The binder covered a patch of an ATP-grasp domain-containing protein from Bacillales, made mostly of loops with short stretches of strand and helix. Positively charged side chains lay there alongside polar and hydrophobic ones.

Target sequence: MGKLGKYYFMKKYKMISTFLPDTREATLSNIKIMLRLYGSVYLKPDEGTGGRGIYKITRGKNNFILHIGSNAHNFNSLNELFASVKRNLIRDKYIVQKGILMLKHNNRPFDIRVMVQKNGKGILDVTGIIGRQAKRNKIVTNFHSGGTPLPVNILLKPHLNDVSRKQYIQKVEKLGKDACTVLGKSYNSKRAFGVDIAIDHKMNPWILEINTQPDMSIFNTLENKTMYKRILRYSKSK

Starting minibinder, 75 residues: MKKKLKKKYKKILYKLAKEFVKKNPELKPVFDEMFSELEERLEVWTQLNEKYFKKQAKEEMKDYLKDYRKELKKK

Predicted structure:
């Protein structure tokens, strides 16, 4: 399944449906409606990883701003903006997703990767959690687009005191595990999942994506190898 | 110790910044400003192993140079 297929599958389950950002096919009509509803949206290829090909559209007062990488392009009308990207959107079967205004650390947005893996008994466990902080002036946070891997505790420290921060991290881990329990019903042969979670400024968590072939190497970038070693142990257990 | 690692990484960062500016001499007048911005990142970069820290620092300097060139063209 692509991003849209996963969205429709997971939306059926009340346990996690309220944590899913509105996601639709990237038609002009859907983009127009969602910009009116949310103020900003992301355009993503339905298939693919690594943050490649992602656009962001922000509705201004009298304009629309198309963000590509670290560049911004102004358009007087949405029709003109859409025309500039239409060929790519059709060719690569894009989706449009509600823009989540992510928390920042040192003025850079970040999201969270929760690693969830089956143990030797087939039970899903959270094996790691790591933050991904966007590069200088970039709209994407993922590791393959150059996002900085960081312990979540450090990223959340400006936003939550020690007690609340520990509790919140546990909440995010549980959400990641719950999401994999749901998606795992359709992917029952998969033993590892990477859950991308954004946190908005009201501290609401949002499930951006579940990767069924997660790149575990991001955990090896840290000075502390504890999570990476745990992830490797689970990868070897059958 | 975090303090020892931060001191080690600062020395590495300074060396990398000098090498980068040598290859990009237009940055010479703003070396101290650039290094100050890079130095602010050390708090987070000490969470990374040394190999990946160096990679992140080099990418940050490339991004700084790109932004600096854009500012020069606006003037």
């Amino acid at each position: 399944m692509g991003k849209l297929g996963k969205y429709y599958f997971m939306k059926k389950y009340k346990m996690i449906s309220t944590f899913l950002p509105d996601t639709r096919e990237a038609t002009l009509s859907n983009i127009k409606i969602m910009l009116r509803l949310y103020g900003s949206v992301y355009l993503k290829p339905d298939e693919g990883t690594g943050g490649r090909g992602i656009y962001k559209i922000t509705r201004g007062k009298n304009n629309f701003i198309l963000h590509i990488g670290s560049n911004a392009h102004n358009f007087n009308s949405l029709n003109e903006l859409f025309a500039s990207v239409k060929r790519n959107l059709i060719r690569d079967k894009y989706i449009v997703q509600k823009g989540i205004l992510m928390l920042k650390h040192n003025n850079r947005p970040f999201d969270i990767r929760v690693m969830v893996q089956k143990n030797g008994k087939g039970i899903l466990d959270v094996t790691g959690i790591i933050g991904r902080q966007a590069k200088r002036n970039k709209i994407v946070t993922n590791f393959h687009s150059g996002g900085t891997p960081l312990p979540v505790n450090i990223l959340l420290k400006p936003h939550l005191n020690d007690v609340s921060r520990k509790q919140y991290i546990q909440k995010v881990e549980k959400l990641g595990k719950d999401a994999c329990t749901v998606l795992g019903k359709s992917y029952n042969s998969k033993r590892a999942f990477g859950v991308d979670i954004a946190i908005d400024h009201k501290m609401n968590p949002w499930i951006l994506e579940i990767n069924t072939q997660p790149d575990m190497s991001i955990f090896n970038t840290l000075e502390n190898k504890t999570m990476y070693k745990r992830i490797l142990r689970y990868s070897k257990s059958k | 110790m975090k303090k020892k690692l931060k001191k080690k990484y600062k020395k590495i960062l300074y060396k990398l910044a000098k090498e980068f500016v040598k290859k990009n001499p237009e940055l010479k007048p703003v070396f101290d400003e650039m290094f100050s911005e890079l130095e602010e990142r050390l708090e987070v970069w000490t969470q990374l192993n040394e190999k990946y820290f160096k990679k992140q620092a080099k990418e940050e300097m490339k991004d700084y140079l790109k932004d600096y060139r854009k500012e020069l063209k606006k003037k």

The structures and binding outcomes here all came from computation, not experiment. Each round introduced mutations into the template, the best binder so far, and was compared against it.

## Round 1: R41Q/N49P/Y64F

The binder's R41 lay against target R108 and hydrogen-bonded to Q133 and T148. Its N49 bonded to the backbone of target N220 and T221, while Y64 grazed R136. With these mutations, predicted affinity fell sharply, and no reliable pose emerged. Proline cannot donate a backbone hydrogen bond, making N49P a suspect, though nothing isolated it.

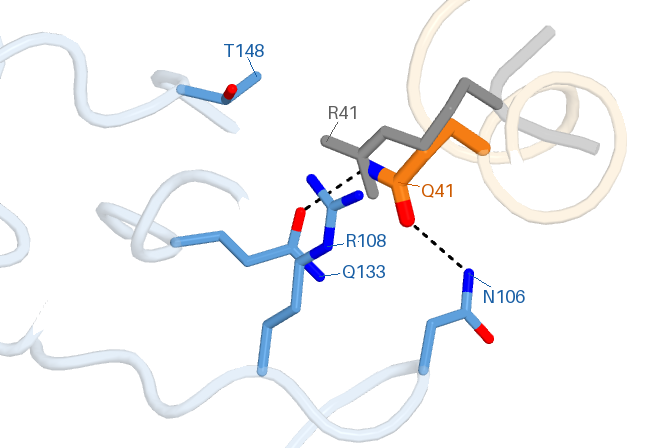
R41Q near target N106, R108, Q133 and T148, with the old side chain gray, the new one orange and target residues blue. These views use one predicted model apiece and draw its polar contacts as dashes; the description keeps to bonds found in a majority of the models.

## Round 2: T46R/Q47V

T46 brushed target E223. Q47 rested on target L150, P151 and I154, and shared a backbone hydrogen bond with E223. In silico, affinity dropped far below the template's, without a convincing pose. Valine may have been too short for that hydrophobic patch, or arginine disruptive.

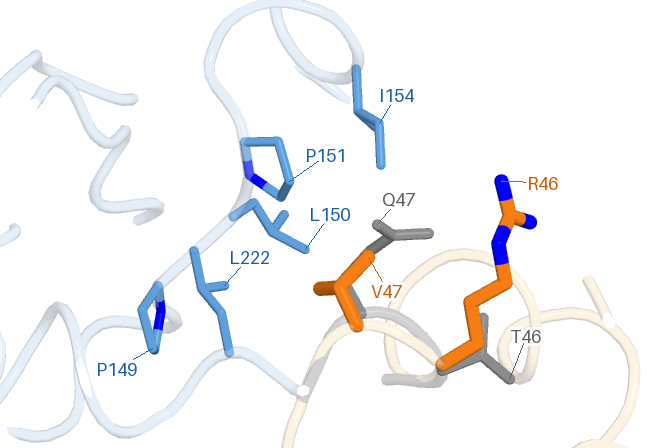
T46R/Q47V near target L150, P151 and I154.

## Round 3: Q47Y

Here Q47, lying on target L150, P151 and I154, changed alone. The computed verdict was stabilizing, and this variant became the template. Y47 lost L150 but kept P151, I154 and the backbone bond to E223. An aromatic ring probably suited these nonpolar partners better than an amide.

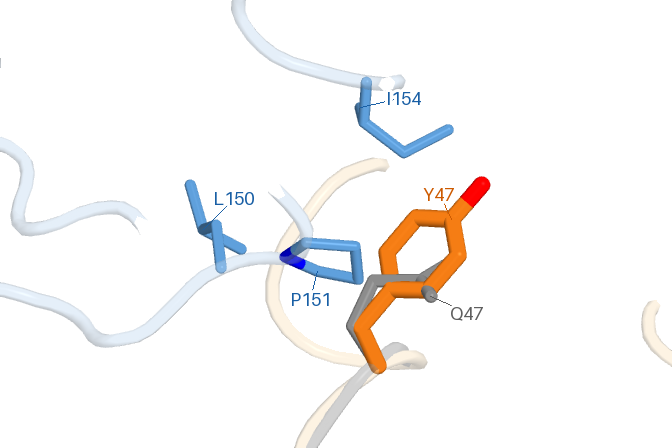
Q47Y beside target L150, P151 and I154.

## Round 4: Y47Q/N49P/Q56M

Y47 covered target P151 and I154, N49 held the backbone of N220 and T221, and Q56 hydrogen-bonded to G146 and T148. Binding was expected to weaken greatly, and the pose was uncertain. Undoing the tyrosine gain likely hurt, and proline again appeared in a large loss.

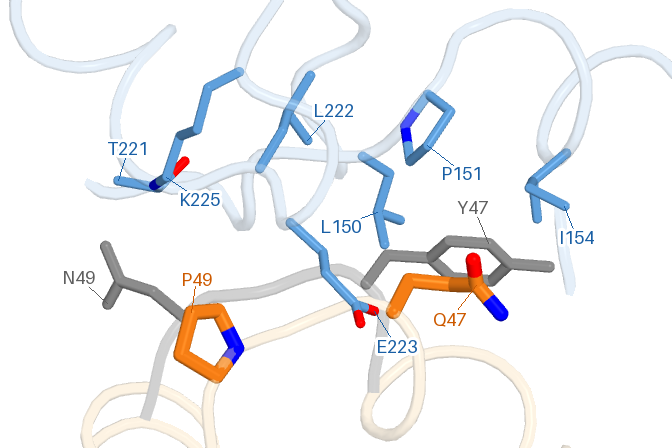
Y47Q/N49P near target P151, I154, T221 and E223.

## Round 5: R41M

R41 hydrogen-bonded to target Q133 and T148 but sat near the like charge of R108. Modelled affinity declined with methionine. M41 still leaned on R108, without the hydrogen bonds. Losing polar partners apparently outweighed any relief from repulsion.

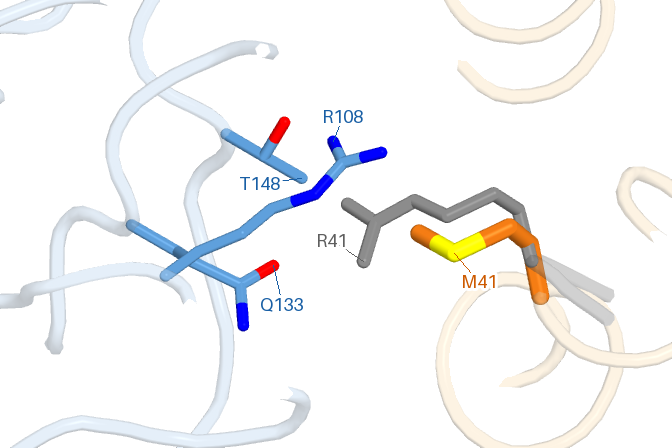
R41M among target R108, Q133 and T148.

## Round 6: L48M

L48, in the binder's loop between helices 2 and 3, nestled against target P149. The prediction was strongly destabilizing. M48 touched T148 instead. Branched leucine may have seated the loop better, though this small shift hardly explained so large a loss.

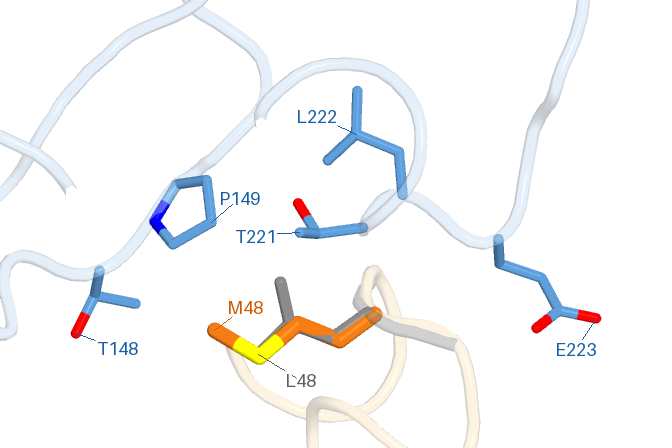
L48M near target T148, P149 and T221.

## Round 7: Y52F

Y52, on helix 3, contacted target F143, P149 and T221. Without its hydroxyl, predicted affinity stayed about level, and the template was unchanged. F52 kept P149 and T221 but lost F143, suggesting that the hydroxyl added little.

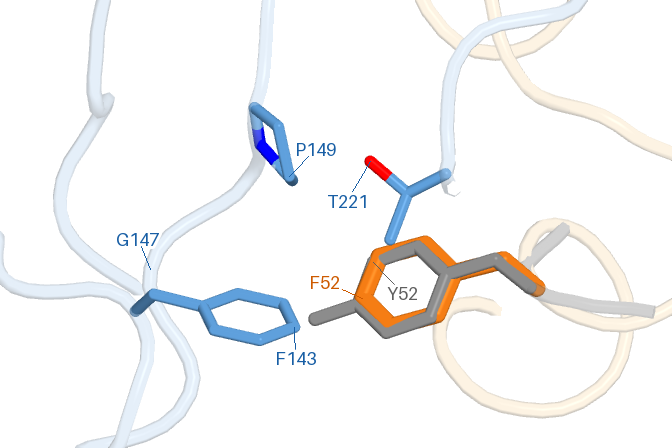
Y52F beside target F143, P149 and T221.

## Round 8: L5E/E37R

L5 had no consistent target contact in this template, while E37 formed a salt bridge with target R136. In silico, the variant bound more weakly. E5 sat near target E223 and R37 against R136, and binder D63 stopped packing against R136. Either new pairing of like charges could have been responsible.

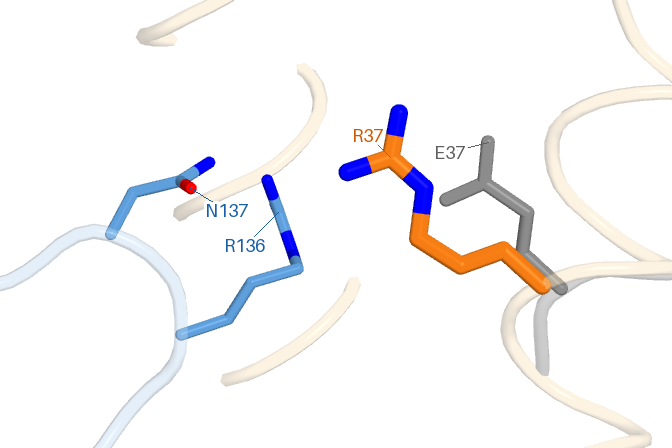
E37R beside target R136 and N137.

## Round 9: R41D/L48E/E59T

R41 met target R108, Q133 and T148, L48 met P149, and E59 only skimmed K135. The computed result was heavily destabilizing, with no dependable pose. Placing charge on L48's nonpolar contact was one plausible cause among the three mutations.

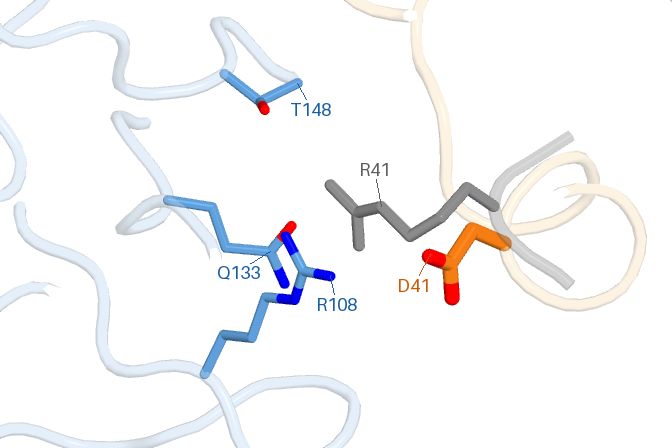
R41D, laid onto the earlier design's pose, near target R108, Q133 and T148.

## Round 10: V44L/Y52F

V44, on helix 2, touched target L150, and Y52 touched F143, P149 and T221. Predicted affinity rose, and both mutations entered the template. L44 reached target H105 as well as L150, and F52 kept tyrosine's partners, although binder R41 lost its bond to T148. Since Y52F alone had been neutral, leucine's longer reach probably supplied the gain.

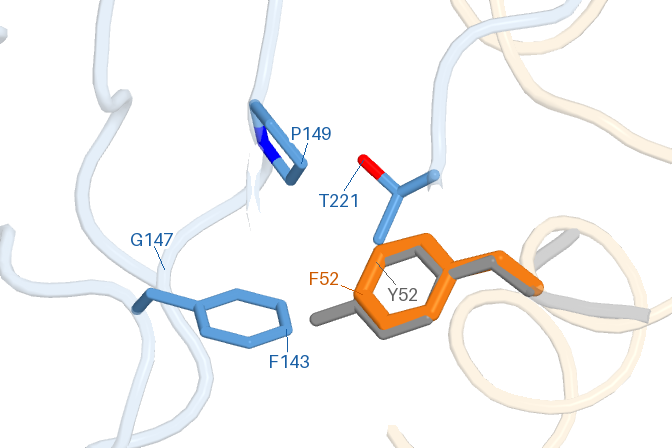
Y52F near target F143, G147, P149 and T221.

## Round 11: Y9E/E50A/K70E

Y9 and E50 made only glancing contact with target E223, while K70 hydrogen-bonded to target N71. Modelled affinity fell far below the template's. None of the new residues held a steady contact, and binder F52 left P149. The lost N71 bond may have contributed, but the contacts did not fully explain the drop.

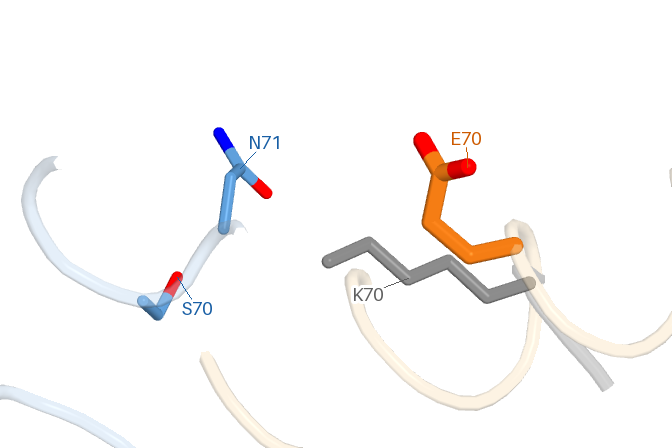
K70E near target S70 and N71.

## Round 12: L44I

L44 spanned target H105 and L150. Its isomer was predicted to be destabilizing. I44 retained only L150, just as valine had. Branching next to the backbone seemed a poor shape for reaching H105.

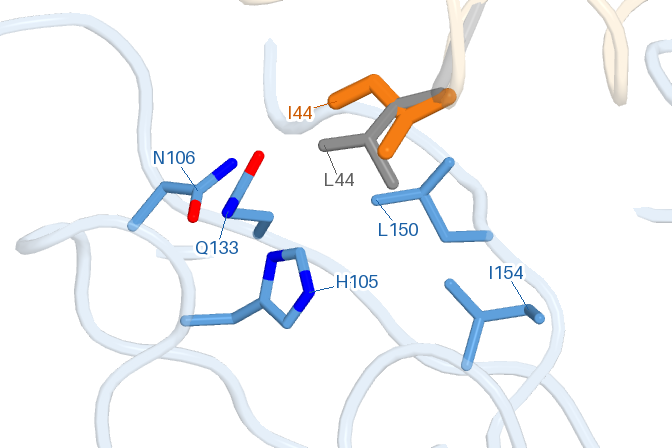
L44I near target H105, L150 and I154.

## Round 13: L44M

The same leucine, between target H105 and L150, became methionine. Affinity was expected to decrease. M44 kept both partners and added I154, but binder N49 lost a bond to T221's backbone and K70 lost N71. The longer chain may have nudged the binder out of position.

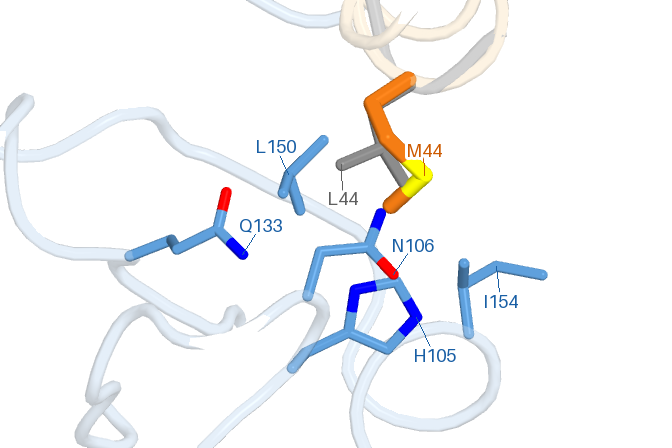
L44M near target H105, L150 and I154.

## Round 14: D63K/D67W/K70Q

Along helix 3, D63 paired with target K135 and touched R136, D67 bonded to R136 and N137, and K70 to N71. In silico, binding weakened drastically, with no trustworthy pose. Removing acids and adding lysine opposite a positive loop probably spoiled the charge match.

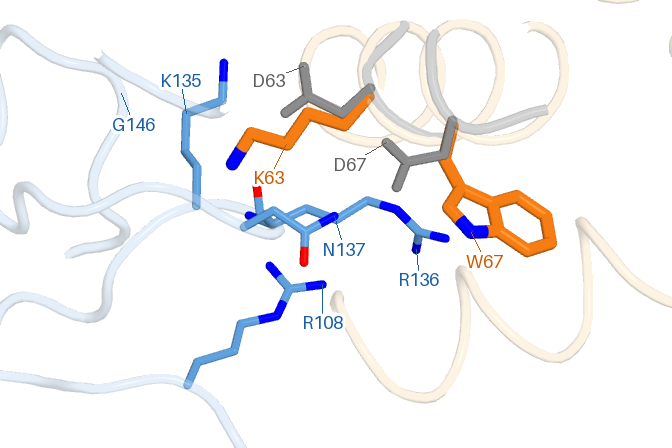
D63K/D67W, laid onto the earlier design's pose, near target K135, R136 and N137.

## Round 15: N49R/D63E

N49 gripped the backbone of target N220 and T221, while D63 met K135 and R136. The computed verdict was roughly neutral, so the template stayed. R49 kept backbone bonds to both residues and added contacts with N220 and L222, and binder L48 gained T221. However, E63 lost the K135 salt bridge, and binder F52 lost F143 and P149. Gains and losses may have cancelled.

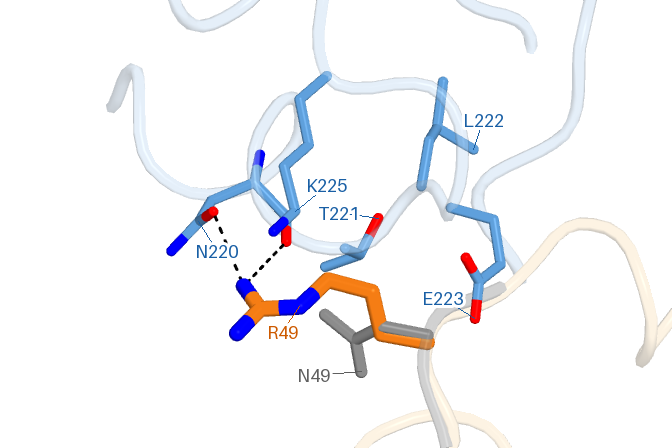
N49R beside target N220, T221 and L222.

## Round 16: R41Q/N49Q/Q56V

R41 bonded to target Q133 beside R108, N49 to the backbone of N220 and T221, and Q56 to T148. Predicted affinity increased, and all three mutations joined the template.

Q41 hydrogen-bonded to target N106 and Q133 while resting on R108. Q49 retained bonds to N220 and T221, and V56 lay against T148 without a hydrogen bond. Elsewhere, binder E40 gained a backbone bond with N106, Y64 settled on R136, L48 moved from P149 to T221, and F52 lost F143 and P149.

Glutamine at 41 plausibly removed repulsion while preserving the hydrogen bonding that methionine lacked, though no mutation could be credited alone. Its presence here also suggested that round 1's loss arose elsewhere.

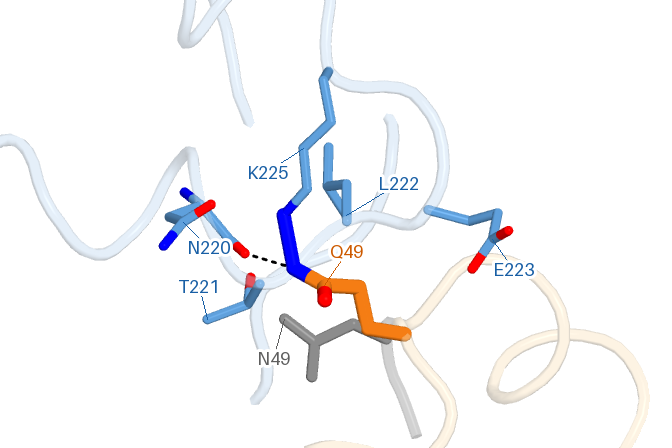
N49Q beside target N220, T221 and L222.

## Round 17: E37L/E60T/Y64R

E37 and E60 formed salt bridges with target R136 and R108, respectively, and Y64 leaned on R136. Modelled affinity plunged, and the pose could not be established. Removing these acids while placing arginine near R136 likely worked against the target's positive charge.

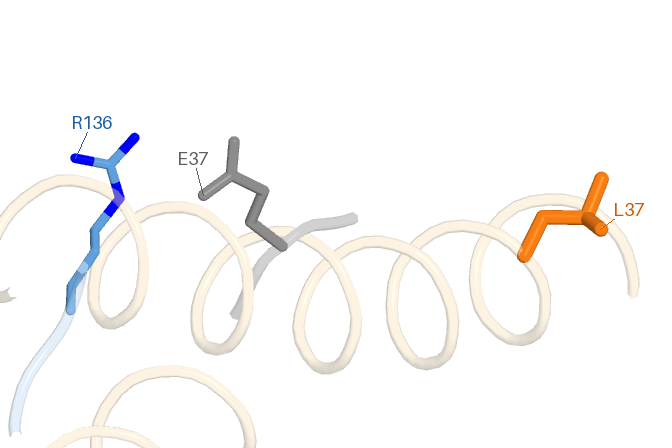
E37L, laid onto the earlier design's pose, near target R136.

## What the target wanted

The best design came from round 16 and carried R41Q/V44L/Q47Y/N49Q/Y52F/Q56V. It was predicted to bind far better than the starting design, with a confidently modelled interface.

Final binder sequence: MKKKLKKKYKKILYKLAKEFVKKNPELKPVFDEMFSELEEQLELWTYLQEKFFKKVAKEEMKDYLKDYRKELKKK

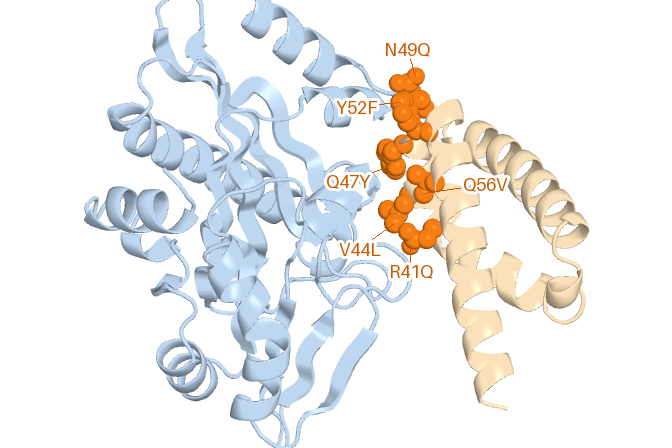
The final complex, with the target pale blue, the binder pale orange and side chains differing from the start as orange spheres.

The predictions favored closely fitted hydrophobic side chains on the binder: leucine at 44 against target H105 and L150, tyrosine at 47 over P151 and I154, and leucine at 48 with an aromatic at 52 beside T221. Valine was accommodated at 56, against T148.

They also favored a neutral hydrogen-bonding residue at 41, a residue at 49 able to bond with the target backbone at N220 and T221, and K70 facing N71. Acids at 37, 59, 60 and 67 complemented the target's R108, K135 and R136.

The clearest substitutions to avoid were methionine at 41, 44 or 48 and isoleucine at 44. Proline at 49 and positive charge opposite K135 or R136 also looked unfavorable, though they were only tested alongside other mutations.